Mutating a minibinder against a rubrerythrin domain

The target is the rubrerythrin diiron-binding domain-containing protein from Prosthecochloris.

Target sequence: MISRKELIKRLRDDINTEEVAVVLYTKHLKDTLQLAGLSDDVRRKMIALLDKLTEESRTHEKVMKELLTRIANSSRDVY

Starting binder: QSRKEKAVTIFIKVLLAMFKEFSSTDGTEQDLEAIIRLIRKQIKIFAKNNDVDEEELIEALEAALSRLQ

Co-folded model of the target and the binder:
């Protein structure tokens, strides 16, 4: 059993975690892989991995933001 | 769990995922060396930007890699 306030806090923390992850995958790792001295096949596979992780995180973020909206429209105190 | 601890967890997990992905490729020994150089550089940058001990990151990564067996 979890309070509305605690559920909102956990969702916001999880959303922030996904945003941090996307920045890491894109700004820090993908861009660096473009400059690494890797064979084309390995570079392509590493970039595909990071693209997949980015898409998964953005999907998770979207779902959690939708849940926050539903909770914001509800007066339920316990979940 | 602090923002710093969560950031470290994400960082180690993605480095592991990259090593796992590499093991499934026909990459050369030169490719492995390039990935290791990239990872070592990213560890230094991450440690500086997040005020984390570089040695602790290296130890955490090595411990995680040994568990892949």
């Amino acid at each position: 059993m979890i309070s509305r306030k605690e559920l909102i806090k956990r969702l916001r923390d999880d959303i922030n975690t996904e945003e941090v992850a996307v920045v890491l995958y894109t700004k820090h790792l993908k861009d660096t892989l473009q400059l690494a001295g890797l064979s084309d096949d390995v570079r392509r596979k590493m970039i595909a991995l990071l693209d997949k992780l980015t898409e998964e995180s953005r999907t998770h973020e979207k779902v959690m933001k939708e849940l926050l909206t539903r909770i914001a429209n509800s007066s339920r105190d316990v979940y | 769990q602090s923002r710093k601890e969560k950031a470290v967890t994400i960082f180690i997990k993605v480095l592991l995922a990259m090593f796992k992905e590499f093991s499934s490729t026909d990459g050369t020994e030169q490719d492995l060396e390039a990935i290791i150089r990239l990872i070592r550089k990213q560890i230094k940058i991450f440690a500086k930007n997040n005020d984390v001990d570089e040695e602790e990151l290296i130890e955490a990564l090595e411990a995680a890699l040994s568990r892949l067996q």

Every structure and binding outcome here is a prediction, and nothing was measured.

Q: The first mutant changes the binder's Val14 to Glu, Ala34 to Asn, Leu38 to Tyr and Gln42 to Leu. Val14 lies against target Leu24, Tyr25 and Leu29, and the others meet target Leu29, Thr32, Leu33 and Leu38. How does it compare with the starting baseline?

A: Predicted affinity is far lower, and no reliable complex emerges. Glu14 may bury a charge among hydrophobic side chains, while Leu42 cannot keep Gln42's hydrogen bond to target Thr32.

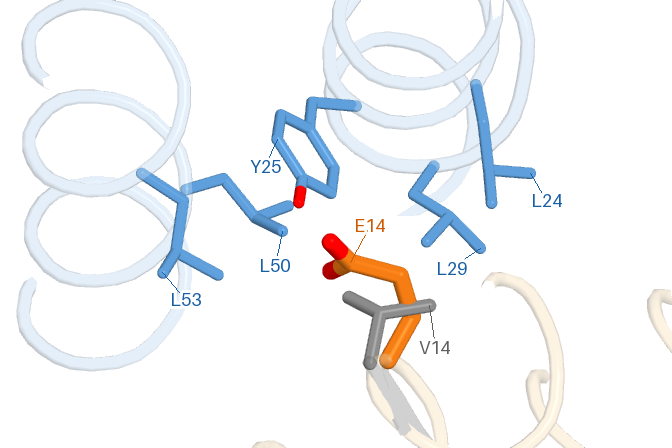
Val14 to Glu, overlaid on the baseline pose near target Leu24, Tyr25 and Leu29, with the old side chain gray, the new orange and the target blue. Throughout, dashed lines are the polar contacts of just the one model drawn; the text follows the consensus of the predictions, so the two can differ.

Q: What about Thr25 to Glu with Asp31 to Phe? Thr25, in the binder's loop, touches target Lys45, and Asp31 hydrogen-bonds to target Ser39 and its backbone.

A: Predicted binding is greatly reduced, with no dependable pose. Phenylalanine's ring cannot supply those hydrogen bonds, a plausible cause.

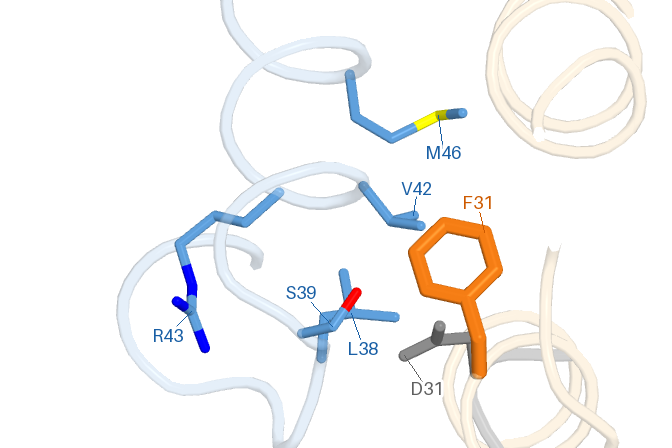
Asp31 to Phe, overlaid on the baseline pose near target Ser39 and Val42.

Q: Suppose we combine Arg3 to Lys, Phe11 to Gln, Ala17 to Gly and Leu38 to Phe? The originals graze target Asn16 and contact target Leu24, Leu49 and the Thr32/Leu33 pair, respectively.

A: The mutant underperforms badly in silico, and its placement is uncertain. Gln11 gives up hydrophobic surface, and Gly17 may loosen the first helix.

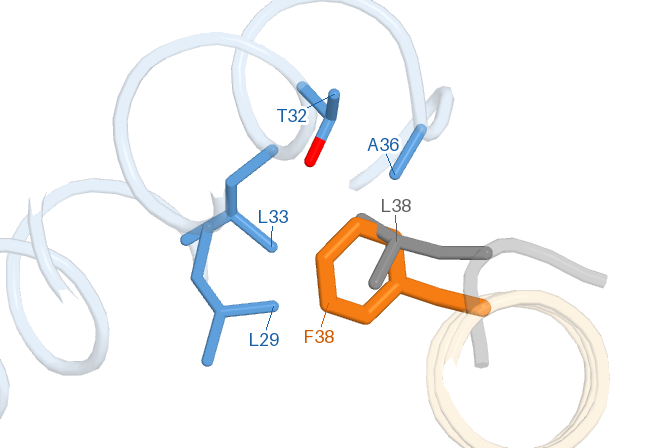
Leu38 to Phe beside target Thr32 and Leu33.

Q: How do Val14 to Ile, Ala17 to Met, Gly27 to Arg and Asp31 to Asn fare? Val14 and Ala17 face target leucines, Gly27 brushes target Val42, and Asp31 bonds to target Ser39.

A: They are predicted to be very harmful, leaving no trustworthy pose. Extra bulk may crowd the interface, and neutral asparagine may accept hydrogen bonds less strongly than aspartate.

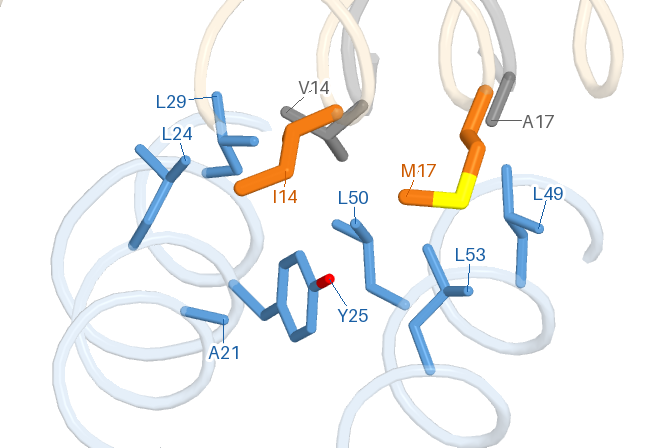
Val14 to Ile and Ala17 to Met, overlaid on the baseline pose near target Tyr25 and Leu49.

Q: Consider Lys6 to Arg, Val14 to Ile, Leu32 to Val and Ile35 to Leu. Lys6 skims target Asp13 and Thr17, Val14 meets target Leu24, Tyr25 and Leu29, Leu32 has no steady partner, and Ile35 touches target Leu38. What follows?

A: Predicted affinity is lower. Arg6 gains a salt bridge to target Asp14 and a hydrogen bond to target Thr17, but Ile14 now meets target Tyr25 and Leu53, Leu35 hardly reaches its partner, and Phe11 loses target Leu24. The larger Ile14 may displace the helix.

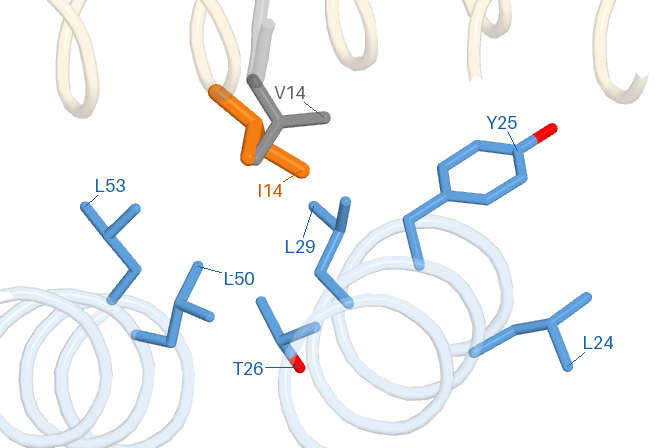
Val14 to Ile among target Leu24, Tyr25 and Leu53.

Q: What if Lys6 to Arg accompanies Val14 to Ala, Ala17 to Gln and Leu38 to Met? Lys6 and Val14 start as before, with Ala17 against target Leu49 and Leu38 against target Thr32 and Leu33.

A: Predicted binding is improved, and this becomes the baseline. Arg6 rests on target Asp13 and Ala14 on target Tyr25, while Gln17 and Met38 keep their predecessors' partners. A smaller residue 14 may let the helix settle, though no mutation is tested alone.

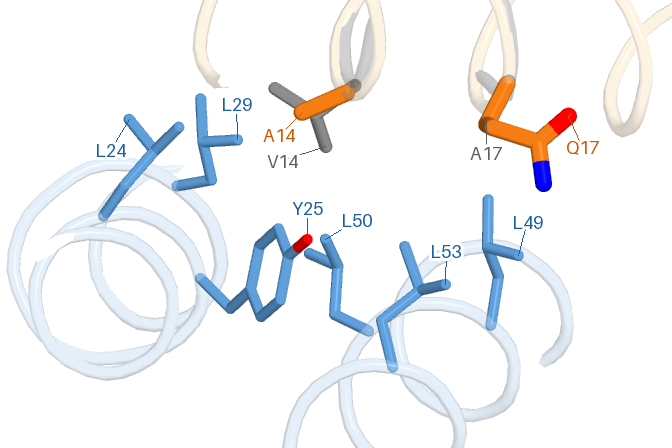
Val14 to Ala and Ala17 to Gln near target Tyr25 and Leu49.

Q: What comes of Arg3 to Glu, Leu16 to Gln, Ser24 to Glu and Met38 to Tyr? Arg3 and Ser24 graze target Asn16 and Lys45, Leu16 has no steady partner, and Met38 covers target Thr32 and Leu33.

A: The set is expected to reduce affinity sharply, and no convincing complex forms. The old contacts explain little, although losing Leu16 could weaken the binder's own fold.

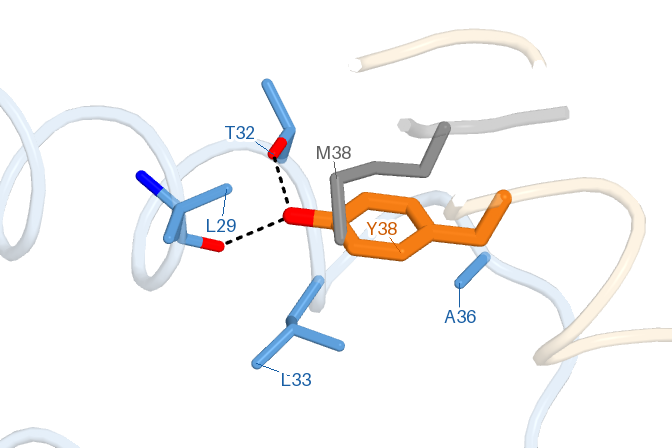
Met38 to Tyr beside target Thr32 and Leu33.

Q: Take Arg6 to Gln, Phe11 to Arg, Ala14 to Ser and Glu21 to Ala. These positions contact target Asp13, Leu24, Tyr25 and the Lys45/Met46/Leu49 patch, respectively. What happens?

A: Predicted affinity falls steeply, and docking is unreliable. Polar groups at 11 and 14 probably suit this greasy surface poorly, and Ala21 has little reach.

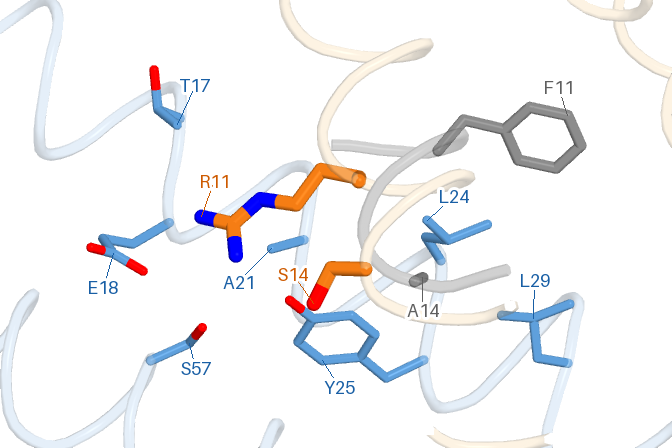
Phe11 to Arg and Ala14 to Ser, overlaid on the baseline pose near target Leu24 and Tyr25.

Q: And Leu15 to Ile, Phe22 to Arg, Thr25 to Val and Gly27 to Asn? Leu15 brushes target Leu29, Thr25 meets target Lys45, and Phe22 and, faintly, Gly27 touch target Val42.

A: This mutant underperforms severely in silico, without a settled pose. Arg22 may be at fault, bringing positive charge to a hydrophobic spot near target Lys45.

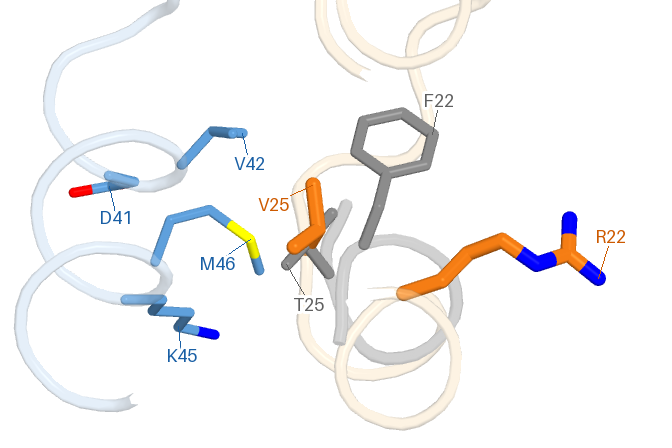
Thr25 to Val and Phe22 to Arg near target Val42 and Lys45.

Q: What do Ala14 to Gly and Ile35 to Ala do, given that the originals contact target Tyr25 and Leu38, respectively?

A: They greatly reduce predicted binding, and the pose is doubtful. Both remove hydrophobic surface, and glycine tends to destabilize helices.

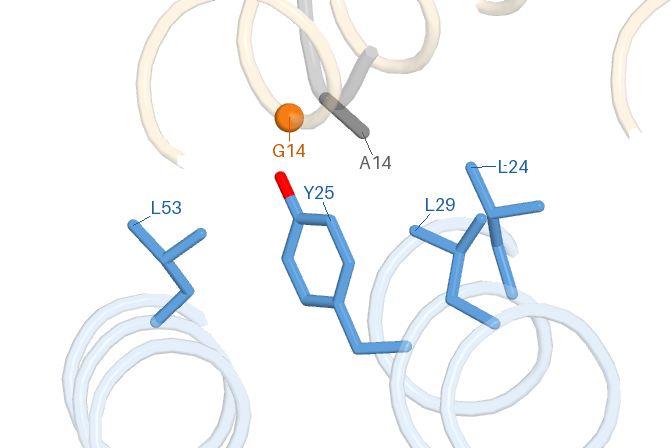
Ala14 to Gly near target Tyr25.

Q: Now try Arg3 to Lys, Leu15 to Phe, Phe22 to Trp and Gln42 to Met. The first two skim target Asn16 and Leu29, Phe22 covers target Val42, and Gln42 hydrogen-bonds to target Thr32 and the His28 backbone. What is the effect?

A: Predicted affinity is much lower, with no credible complex. Methionine forfeits those hydrogen bonds, and the bigger rings may not fit.

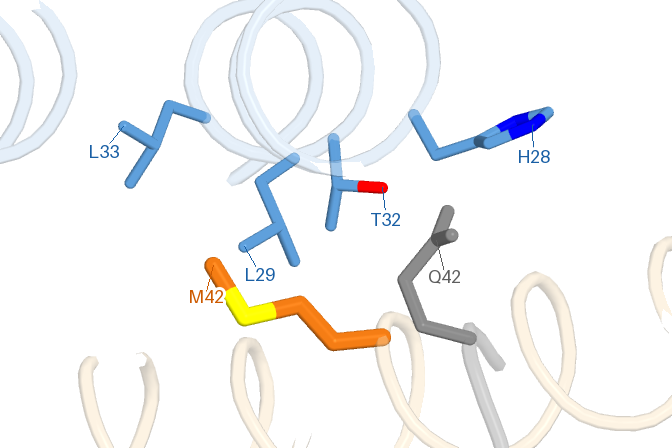
Gln42 to Met near target His28 and Thr32.

Q: How about Ile10 to Val with Met38 to Tyr? Ile10 lies against target Thr17 and Ala21, and Met38 against target Thr32 and Leu33.

A: The pair outperforms the baseline in silico and replaces it. Val10 keeps only target Ala21. Tyr38 spreads across target Leu29, Thr32, Leu33 and Ala36, hydrogen-bonding to Thr32 and the Leu29 backbone. That may outweigh Met18 losing target Leu29 and Gln42 losing its bond to target His28. Tyr38's earlier losses may therefore reflect its companion mutations, though Val10 could share the credit here.

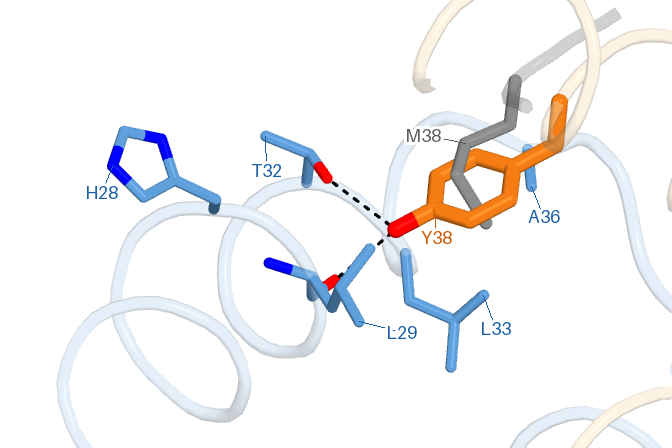
Met38 to Tyr among target Leu29, Thr32, Leu33 and Ala36.

Q: Where do Arg3 to Lys, Arg6 to His, Phe22 to Leu and Asp31 to Leu lead? Arg3 now hydrogen-bonds to target Asn16, and Arg6 to target Thr17 while pairing with target Asp13. Phe22 covers target Val42 and Met46, and Asp31 bonds to target Ser39.

A: Predicted binding drops heavily, and placement is unclear. Polar anchors at both ends of the interface are probably disrupted together.

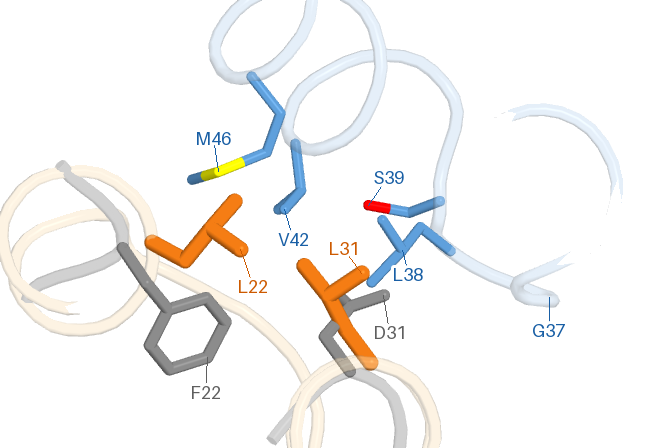
Asp31 to Leu and Phe22 to Leu, overlaid on the baseline pose near target Ser39, Val42 and Met46.

Q: What of Arg3 to Glu, Gln17 to Ala, Ala34 to Asn and Ile35 to Leu? Arg3 bonds to target Asn16, Gln17 meets target Leu49, and Ala34 lightly and Ile35 fully contact the target loop around Leu38.

A: They are predicted to be very harmful. Asn34 gains a hydrogen bond to the target Gly37 backbone, but Glu3 moves to target Thr17, Leu35 scarcely touches target Leu38, and Arg6 trades target Asp13 for Asp14. This suggests a shifted first helix that one new bond cannot offset.

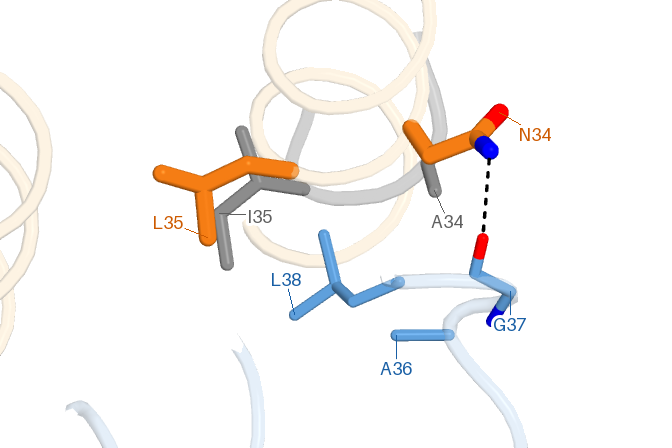
Ala34 to Asn and Ile35 to Leu beside target Gly37 and Leu38.

Q: Next come Arg3 to His, Met18 to Asn, Glu21 to Asn and Asp31 to Phe. Arg3 and Asp31 bond to target Asn16 and Ser39, while Met18 and Glu21 share target Met46. What results?

A: Predicted affinity is far lower, and no pose is dependable. Short, polar asparagines likely leave target Met46 poorly covered, compounding the loss of Asp31.

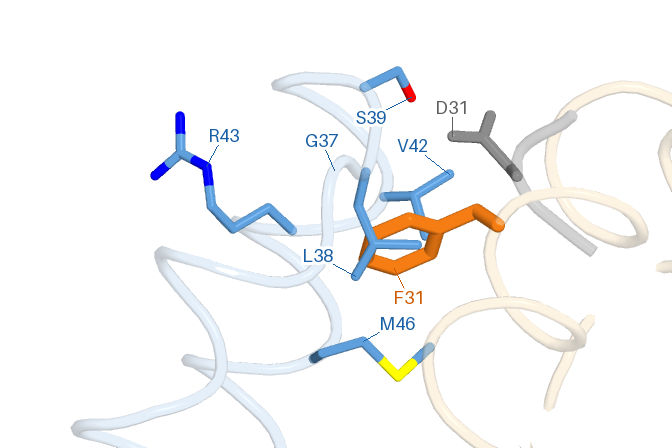
Asp31 to Phe, overlaid on the baseline pose near target Leu38 and Ser39.

Q: What happens with Arg3 to Asp, Phe11 to Glu, Glu21 to Arg and Tyr38 to Arg? The originals engage target Asn16, Leu24, the Met46/Leu49 pair and the patch around Thr32, respectively.

A: The mutant underperforms drastically in silico, with docking unresolved. Replacing two aromatic rings with charges probably spoils the hydrophobic packing.

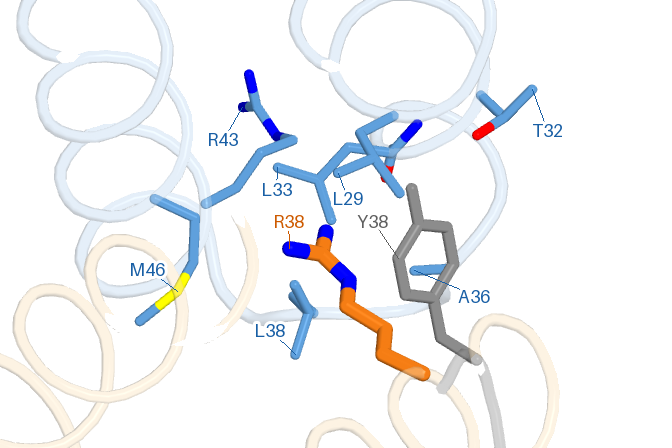
Tyr38 to Arg, overlaid on the baseline pose near target Leu29, Thr32 and Leu33.

Q: How does Arg6 to Ile with Asp31 to Glu compare? Arg6 holds target Asp13 and Thr17, and Asp31 holds target Ser39.

A: Predicted binding is greatly reduced. Ile6 touches target Thr17 and Val20 but offers no salt bridge. Glu31 loses the bonds to target Ser39 and approaches the like-charged target Asp41, while Ile35 loses target Leu38. Length seems to matter at 31 even when charge is kept.

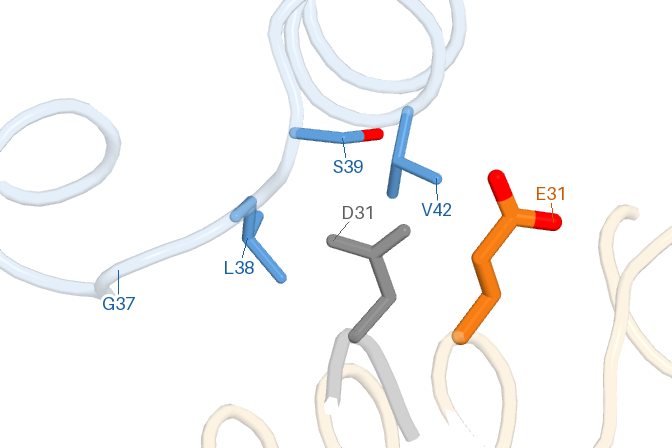
Asp31 to Glu near target Ser39 and Val42.

Q: What if Asp31 to Glu is paired with Phe11 to Arg, altering the partners of target Ser39 and Leu24?

A: This is expected to reduce affinity markedly, and the complex is uncertain. Glu31 may again overreach, while charged Arg11 is a poor match for leucine.

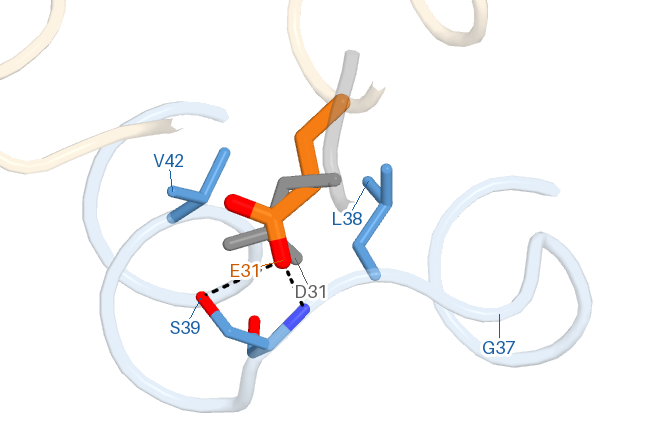
Asp31 to Glu beside target Leu38 and Ser39.

Q: Consider Val10 to Ile, Met18 to Val, Phe22 to Met and Asp31 to Tyr. These contact target Ala21, Met46, the Val42/Met46 pair and Ser39, respectively. How do they fare?

A: Predicted affinity is much lower, with no reliable pose. Val18 may fall short of target Met46, and Tyr31 is unlikely to reproduce aspartate's hydrogen bonds.

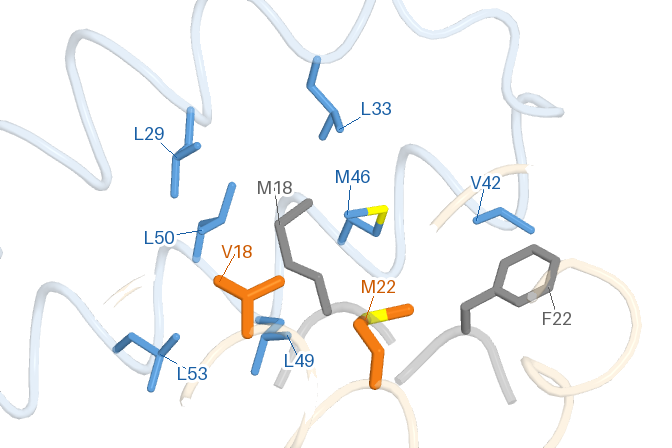
Met18 to Val and Phe22 to Met near target Val42 and Met46.

The best design carries Lys6 to Arg, Ile10 to Val, Val14 to Ala, Ala17 to Gln and Leu38 to Tyr. It has a confidently modelled interface and far outperforms the start in silico.

Final binder: QSRKERAVTVFIKALLQMFKEFSSTDGTEQDLEAIIRYIRKQIKIFAKNNDVDEEELIEALEAALSRLQ

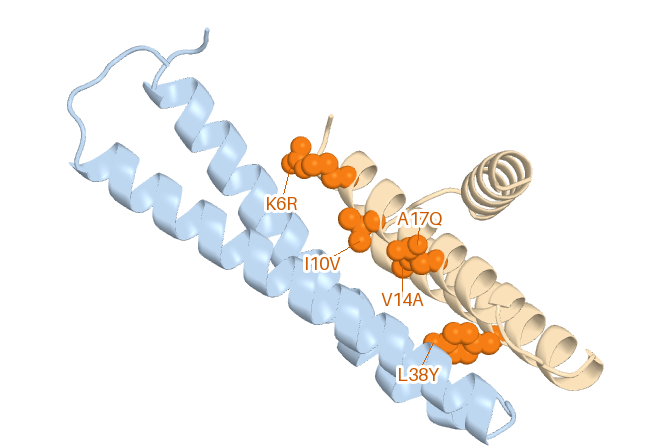
The final complex, with the target pale blue, the binder pale orange and the changed side chains as orange spheres.

Since mutations always came in groups, each preference is an inference. The predictions favor a largely hydrophobic center on the binder: compact Val10 and Ala14 against target Ala21 and Tyr25, aromatic Phe11 and Phe22 on target Leu24 and Val42, long Met18, Gln17 and Glu21 over target Met46 and Leu49, and Ile35 on target Leu38. Tyr38 adds both a ring and hydrogen bonds around target Thr32.

They also favor precise polar anchors: Arg3 and Arg6 toward target Asn16, Asp13 and Thr17, Gln42 toward target Thr32, and short Asp31 at target Ser39. They disfavor replacing Asp31, putting charges in place of the aromatic rings, and making residue 14 bulky, polar or glycine.